# Reading a nanobody interface on a plasmid stabilization protein

The target is a plasmid stabilization system protein from Candidatus Jettenia, or possibly one domain of it.

Target sequence: MAWTIAFKKDVFKFLDKQDAKVQERIKESLRTLLACLNKGTMPQSEIDIKRLKGKRKGFMRMRIGKIRLLFKIETSLQKVTIYAINGFVAQSRINI

The binder is a nanobody, and its starting sequence is: EVQLVESGGGLVQAGGSLRLSCVASGINFRRNGMAWYRQPPGNERDWVATIAGGKTNYADSVKGRFTVSRDNAKNTLYLQMNSLEPEDTATYYCWDQFTFIWGQGTLVTVSS

The site spans the target's N-terminal segment, including a strand from Thr4 to Phe7, a helical surface bearing Phe12, Leu15, Lys27, Leu30 and Arg31, and the stretch from Leu77 to Lys79. The nanobody meets it with framework residues and two of its variable loops, CDR2 and CDR3. Numbering runs sequentially along each chain rather than following an antibody scheme.

All structures and effects here come from computation, and none has been confirmed by experiment. Every mutation is in the binder. Each variant is compared with the reference, the best design so far, which at first is the starting sequence.

## CDR2 and CDR3 across the site

How do Ala52Pro, Gly53Lys and Lys55Thr together change binding? They are predicted to erode it sharply. In CDR2, Pro52 keeps alanine's contact with target Ala2 and adds target Thr4, while Lys53 only grazes target Ala2. Thr55 loses the packing lysine had against target Leu77. That loss or a stiffened loop could be responsible, but the three mutations cannot be separated.

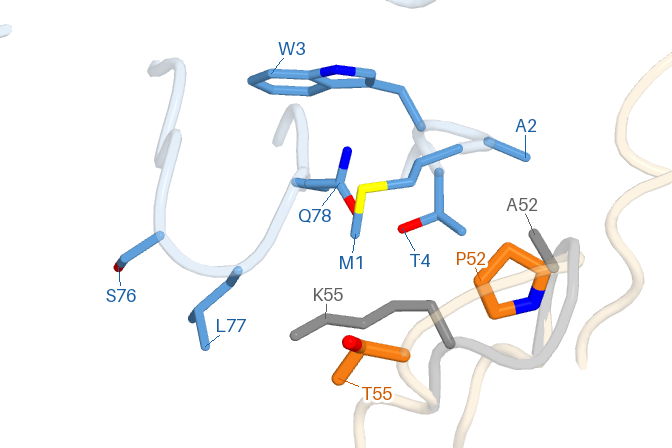
Ala52Pro and Lys55Thr near target Ala2, Thr4 and Leu77, with old side chains gray, new ones orange and target residues blue. Each close-up shows one of several predicted models, with close polar atoms joined by dashes; the text follows the consensus of the predictions, so the two can differ.

If Thr50Tyr, Phe98Met and Phe100Trp were made, would you expect a stronger or weaker binder? Much weaker, by prediction. In the reference, Thr50 rests on target Thr4, Phe98 lies against target Arg31, and Phe100 fills a largely hydrophobic patch formed by target Phe7, Phe12, Leu15, Lys27 and Leu30. The variant has no reliable placement on the target, so its contacts cannot tell us which mutation hurts.

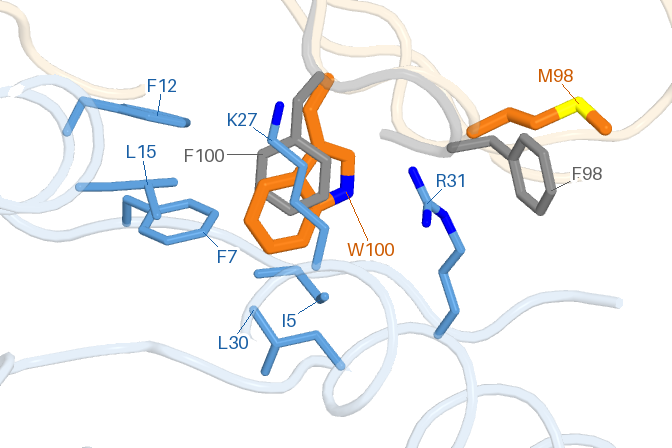
Phe100Trp and Phe98Met, overlaid on the earlier pose, near target Phe7, Phe12 and Arg31.

Imagine a version that differs from the reference only by Gly53Ile. How would its affinity compare? Predicted affinity is roughly unchanged, and the reference stays. Gly53 has no lasting contact, and isoleucine merely brushes target Met1 and Ala2. A hydrophobic side chain probably gains little where it buries so little surface.

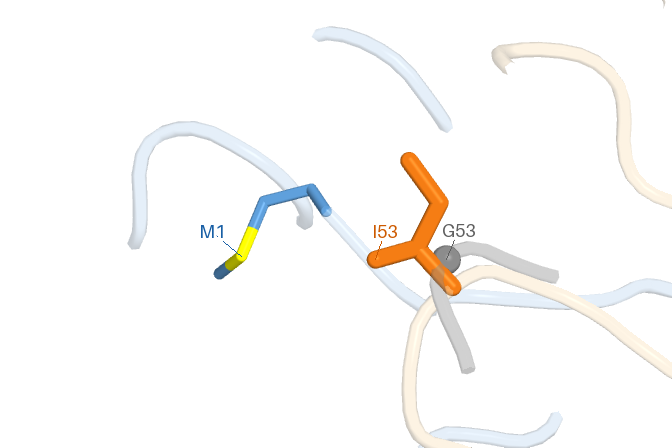
Gly53Ile beside target Met1.

Do Asn57Ser, Gln97Glu and Phe100Leu make the binder stickier? No, it is predicted to be far less sticky, with no dependable arrangement of the two proteins. In the reference, Asn57 hydrogen-bonds to the backbone of target Leu77, and Gln97 to that of target Trp3 and Ile5. Serine has less reach, glutamate lacks glutamine's hydrogen-bond donor, and leucine offers less surface than phenylalanine. Any of these could matter.

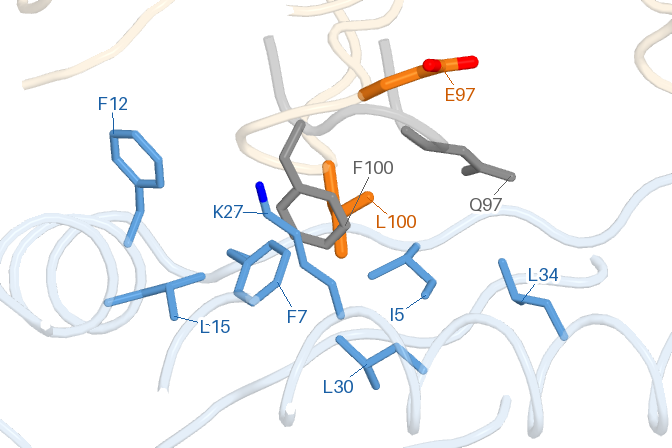
Phe100Leu and Gln97Glu near target Ile5, Phe7, Phe12 and Leu34.

What do Thr50Arg, Ala52Trp and Phe100Tyr do to binding? They greatly reduce predicted binding and leave the docking uncertain. Small residues lying against target Thr4 and Ala2 become bulky ones, and a hydroxyl is added to the ring that sat in the hydrophobic patch. Crowding is plausible, though no mutation is isolated.

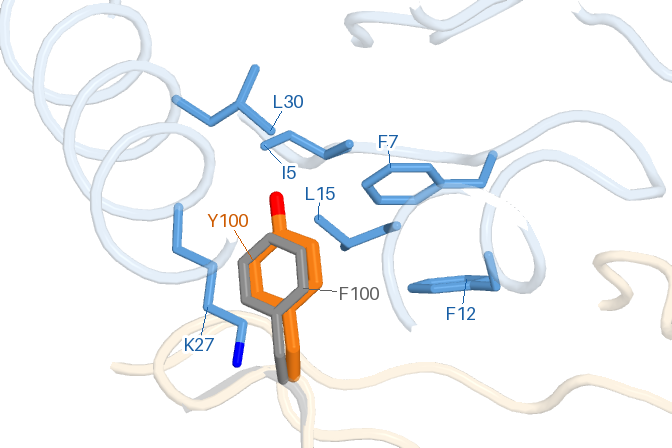
Phe100Tyr, overlaid on the earlier pose, among target Phe7, Phe12, Leu15 and Leu30.

## Beside the target's helix and strands

Would Thr99Phe give a stronger or weaker binder? A much weaker one is predicted. Both the old and new CDR3 side chains only skim target Lys27 and Arg31. Elsewhere, binder Lys55 gains contact with target Gln78, and binder Glu44 loses its packing on target Asp10. These small shifts do not explain so large a drop.

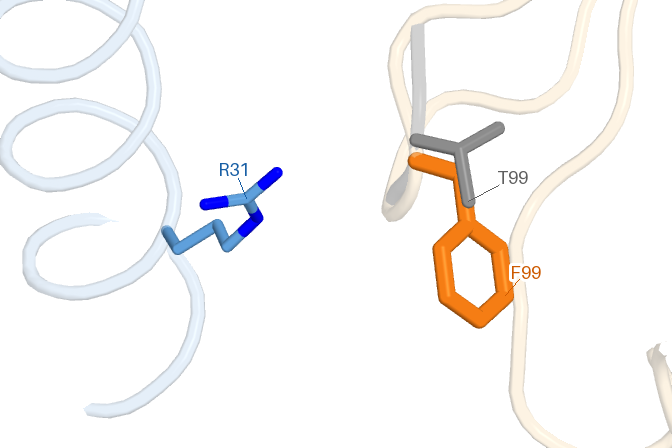
Thr99Phe beside target Arg31.

Suppose the only difference is Gln97Tyr. Where does affinity land? Far below the reference in the prediction, and no convincing complex forms. Besides bonding to the backbone of target Trp3 and Ile5, Gln97 fits against target Thr4 and Leu34. Its slender amide can both donate and accept hydrogen bonds, and a rigid ring probably cannot reproduce that geometry.

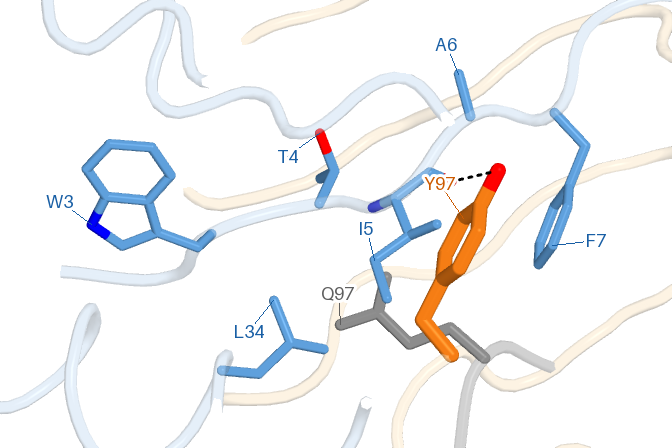
Gln97Tyr near target Trp3, Thr4, Ile5 and Leu34.

Is the binder stickier with Asn57Arg? No, the model makes it much less sticky and cannot place it with confidence. The asparagine that bonded to the backbone of target Leu77 gives way to a long, positive side chain. Poor fit or repulsion from nearby target Lys79 are both possible reasons.

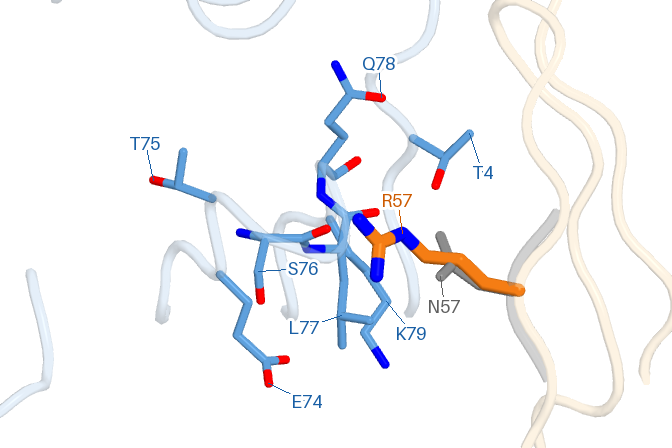
Asn57Arg, overlaid on the earlier pose, near target Leu77, Gln78 and Lys79.

How does Thr50Asn affect binding? It boosts predicted binding, and this variant becomes the reference. Thr50 simply packed against target Thr4. Asn50 keeps that contact and adds hydrogen bonds to target Thr4 and the backbone of target Ile5. The likely lesson is that an exposed strand edge rewards a compact amide able to reach its polar groups.

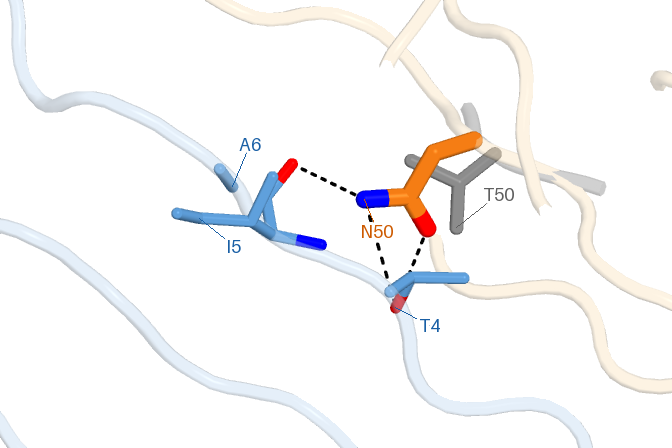
Thr50Asn beside target Thr4, Ile5 and Ala6.

## Around the hydrophobic patch

If Asn50His, Ile51Val and Phe100Lys were made, would binding be stronger or weaker? Far weaker, in a prediction that gives no trustworthy binding geometry. The variant replaces the amide just paired with target Thr4 and Ile5, and puts a charge where phenylalanine lay among hydrophobic side chains. Both look costly. Ile51 hardly reached target Thr4, but its role is not tested separately.

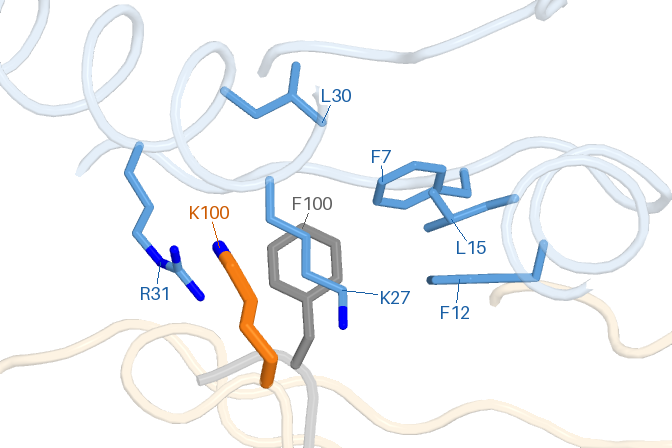
Phe100Lys, overlaid on the earlier pose, near target Phe7, Phe12, Leu15 and Lys27.

Picture the reference with Asn50Tyr, Gln97Ser and Phe100Leu. How does its affinity compare? Computed affinity is much lower, and the binder's position is unresolved. Both amides that bonded to the backbone of target Ile5 are gone, and the side chain facing target Phe7 and Phe12 shrinks. The variant may be loosening its hold on strand and patch at once.

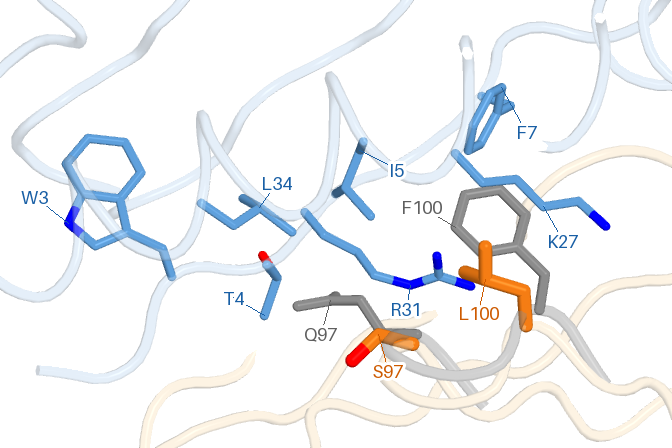
Phe100Leu and Gln97Ser, overlaid on the earlier pose, near target Trp3, Ile5 and Phe7.

Does Asn32Ala make the binder stickier? No, it is expected to be far less sticky. Neither side chain at this CDR1 position holds a contact with the target. Yet binder Trp95 and Phe100 both lose their packing on target Phe12, while binder Glu44 gains contact with target Lys9. Asn32 may support the shape of the binding surface, a reminder that a residue can matter without touching the target.

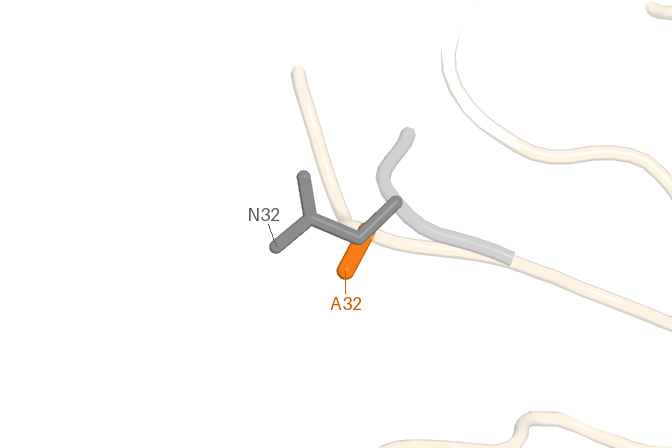
Asn32Ala, with no target residue close enough to be drawn.

How does binding respond to Asn50Lys, Phe98Met and Phe100Tyr? Predicted binding falls steeply, and no clear docking emerges. Lysine cannot copy asparagine's pairing with the target strand, methionine removes the ring beside target Arg31, and tyrosine brings a polar tip to the patch. Their individual costs remain unknown.

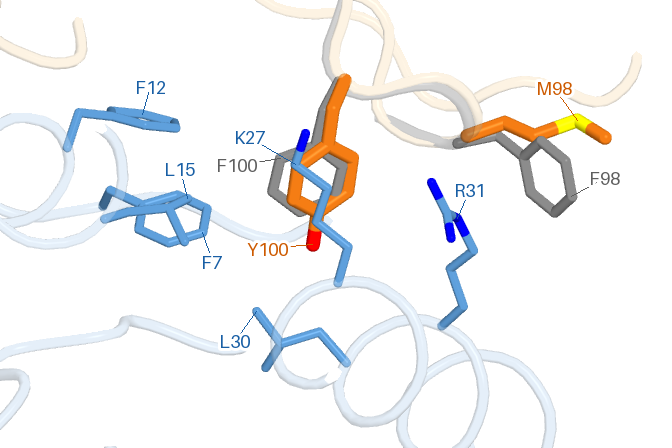
Phe100Tyr and Phe98Met, overlaid on the earlier pose, near target Phe12, Leu30 and Arg31.

With Lys55Asn, Trp95Arg and Gln97Tyr, would you call the binder stronger or weaker? Much weaker, according to the model, which cannot settle on a complex. In this reference, Lys55 bonds to the backbone of target Ser76 and lies against target Leu77, while Trp95 covers target Ile5, Phe7 and Phe12. Arginine seems a poor match for that nonpolar surface. Gln97Tyr was already damaging alone, so we learn little about the other two.

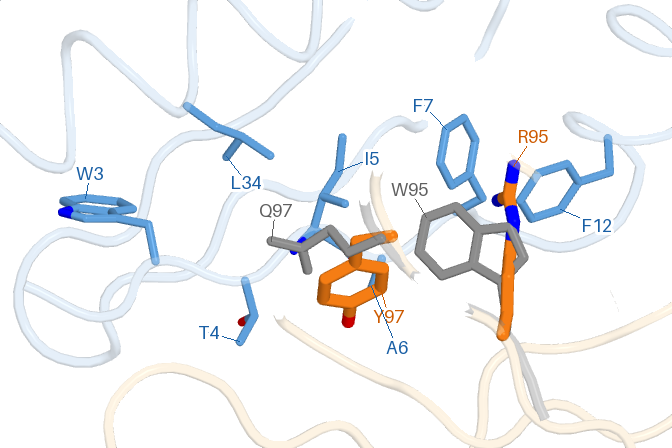
Gln97Tyr and Trp95Arg near target Trp3, Ile5, Phe7 and Phe12.

Consider a version carrying Ala52Leu, Trp95Val and Phe100Trp. What happens to its affinity? It is predicted to fall well below the reference, with no credible pose to inspect. Valine is too small to cover the target surface that Trp95 did, while the side chains facing target Ala2 and the patch both grow. A gap or a clash could explain the result.

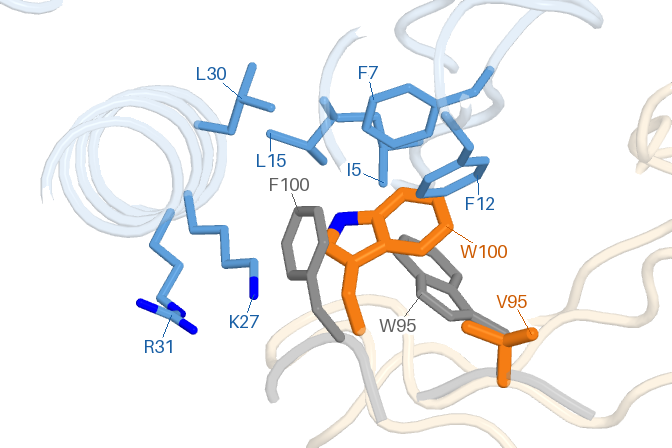
Phe100Trp and Trp95Val near target Ile5, Phe7, Phe12 and Leu15.

## From the CDR2 rim to the CDR3 tip

Does Lys55Tyr make for a stickier binder? No, it is modelled as about equally sticky, and the reference stands. Tyrosine gives up lysine's contacts with target Ser76 and Leu77 and leans on target Gln78 instead. The exchange appears to be an even one.

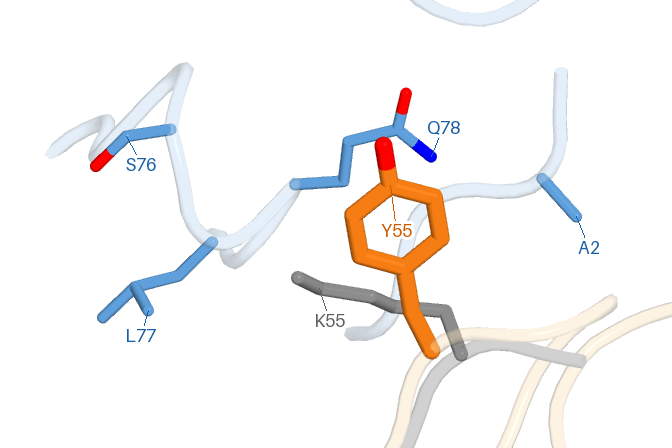
Lys55Tyr near target Ser76, Leu77 and Gln78.

How do Lys55Asn, Phe98Glu and Phe100Trp change binding? They improve predicted binding, and all three are carried into a new reference. Asn55 trades lysine's contacts for hydrogen bonds to the backbone of target Ala2, Leu77 and Gln78. Glu98 forms a salt bridge with target Arg31, replacing phenylalanine's packing and backbone hydrogen bond there. Trp100 keeps the patch contacts and reaches target Leu30, which Phe100 no longer touched in the preceding reference. Binder Gln97, meanwhile, loses contact with target Leu34.

Each new contact makes chemical sense, but the credit belongs to the set. Lys55Asn and Phe100Trp both appeared in poorer variants, which shows how little a combined result says about one member.

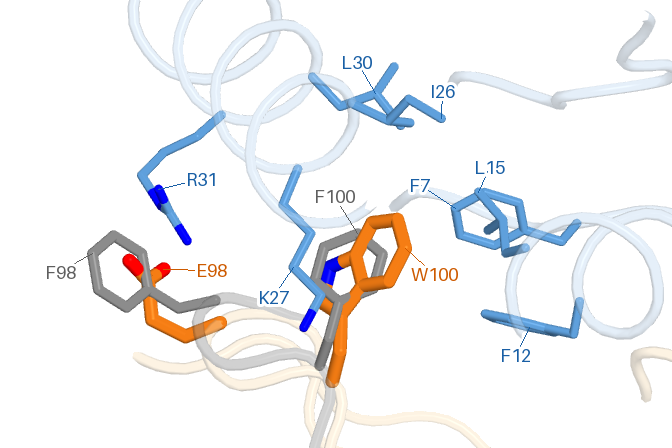
Phe100Trp and Phe98Glu near target Phe7, Phe12, Leu30 and Arg31.

If Asn57Glu, Trp95Met and Gln97Trp were made, would the result be stronger or weaker? Far weaker by prediction, with an uncertain binding mode, so the reference is kept. Asn57 here hydrogen-bonds to target Thr4 and the backbone of target Leu77, and packs against target Lys79. Glutamate might attract that lysine, but it lacks the amide's donor. The variant also gives up Trp95's broad ring and Gln97's amide, so the blame cannot be assigned.

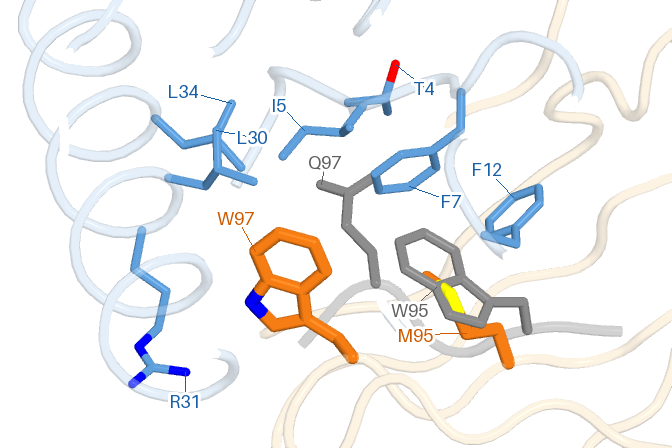
Gln97Trp and Trp95Met near target Thr4, Ile5, Phe7 and Phe12.

## What the target asks of a binder

The best design carries Thr50Asn, Lys55Asn, Phe98Glu and Phe100Trp. It is predicted to bind far better than the starting nanobody, and its interface is modelled with confidence.

Its sequence is: EVQLVESGGGLVQAGGSLRLSCVASGINFRRNGMAWYRQPPGNERDWVANIAGGNTNYADSVKGRFTVSRDNAKNTLYLQMNSLEPEDTATYYCWDQETWIWGQGTLVTVSS

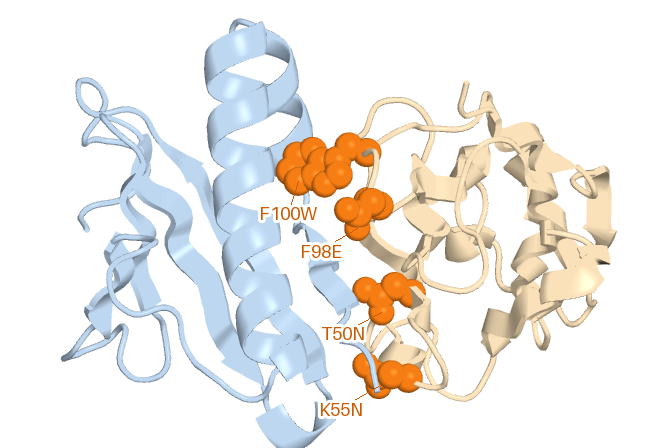
The whole final complex, with the target pale blue, the binder pale orange and side chains that differ from the start as orange spheres.

The predictions favor amide side chains along the target's exposed backbone. Binder Asn50 and Gln97 pair with the stretch from target Trp3 to Ile5, while binder Asn55 and Asn57 link the target's N-terminal segment to the region around its Leu77. Single mutations support the choices at 50, 57 and 97.

They also favor broad aromatics over the hydrophobic patch. Binder Trp95 and Trp100 cover target Phe7 and Phe12, helped by framework Tyr37 and Trp102. At the edges, binder Glu98 and Glu44 meet the positive charges of target Arg31 and Lys13. Support for Asn55, Glu98 and Trp100 comes only as a group, and those framework positions go untested.

The predictions disfavor tyrosine at binder position 97, arginine at 57, phenylalanine at 99 and alanine at 32. With less certainty, they also argue against larger side chains at 52, anything bulkier than asparagine at 50, and smaller or charged ones at 95 and 100. Isoleucine at 53 and tyrosine at 55 are tolerated but bring no predicted gain.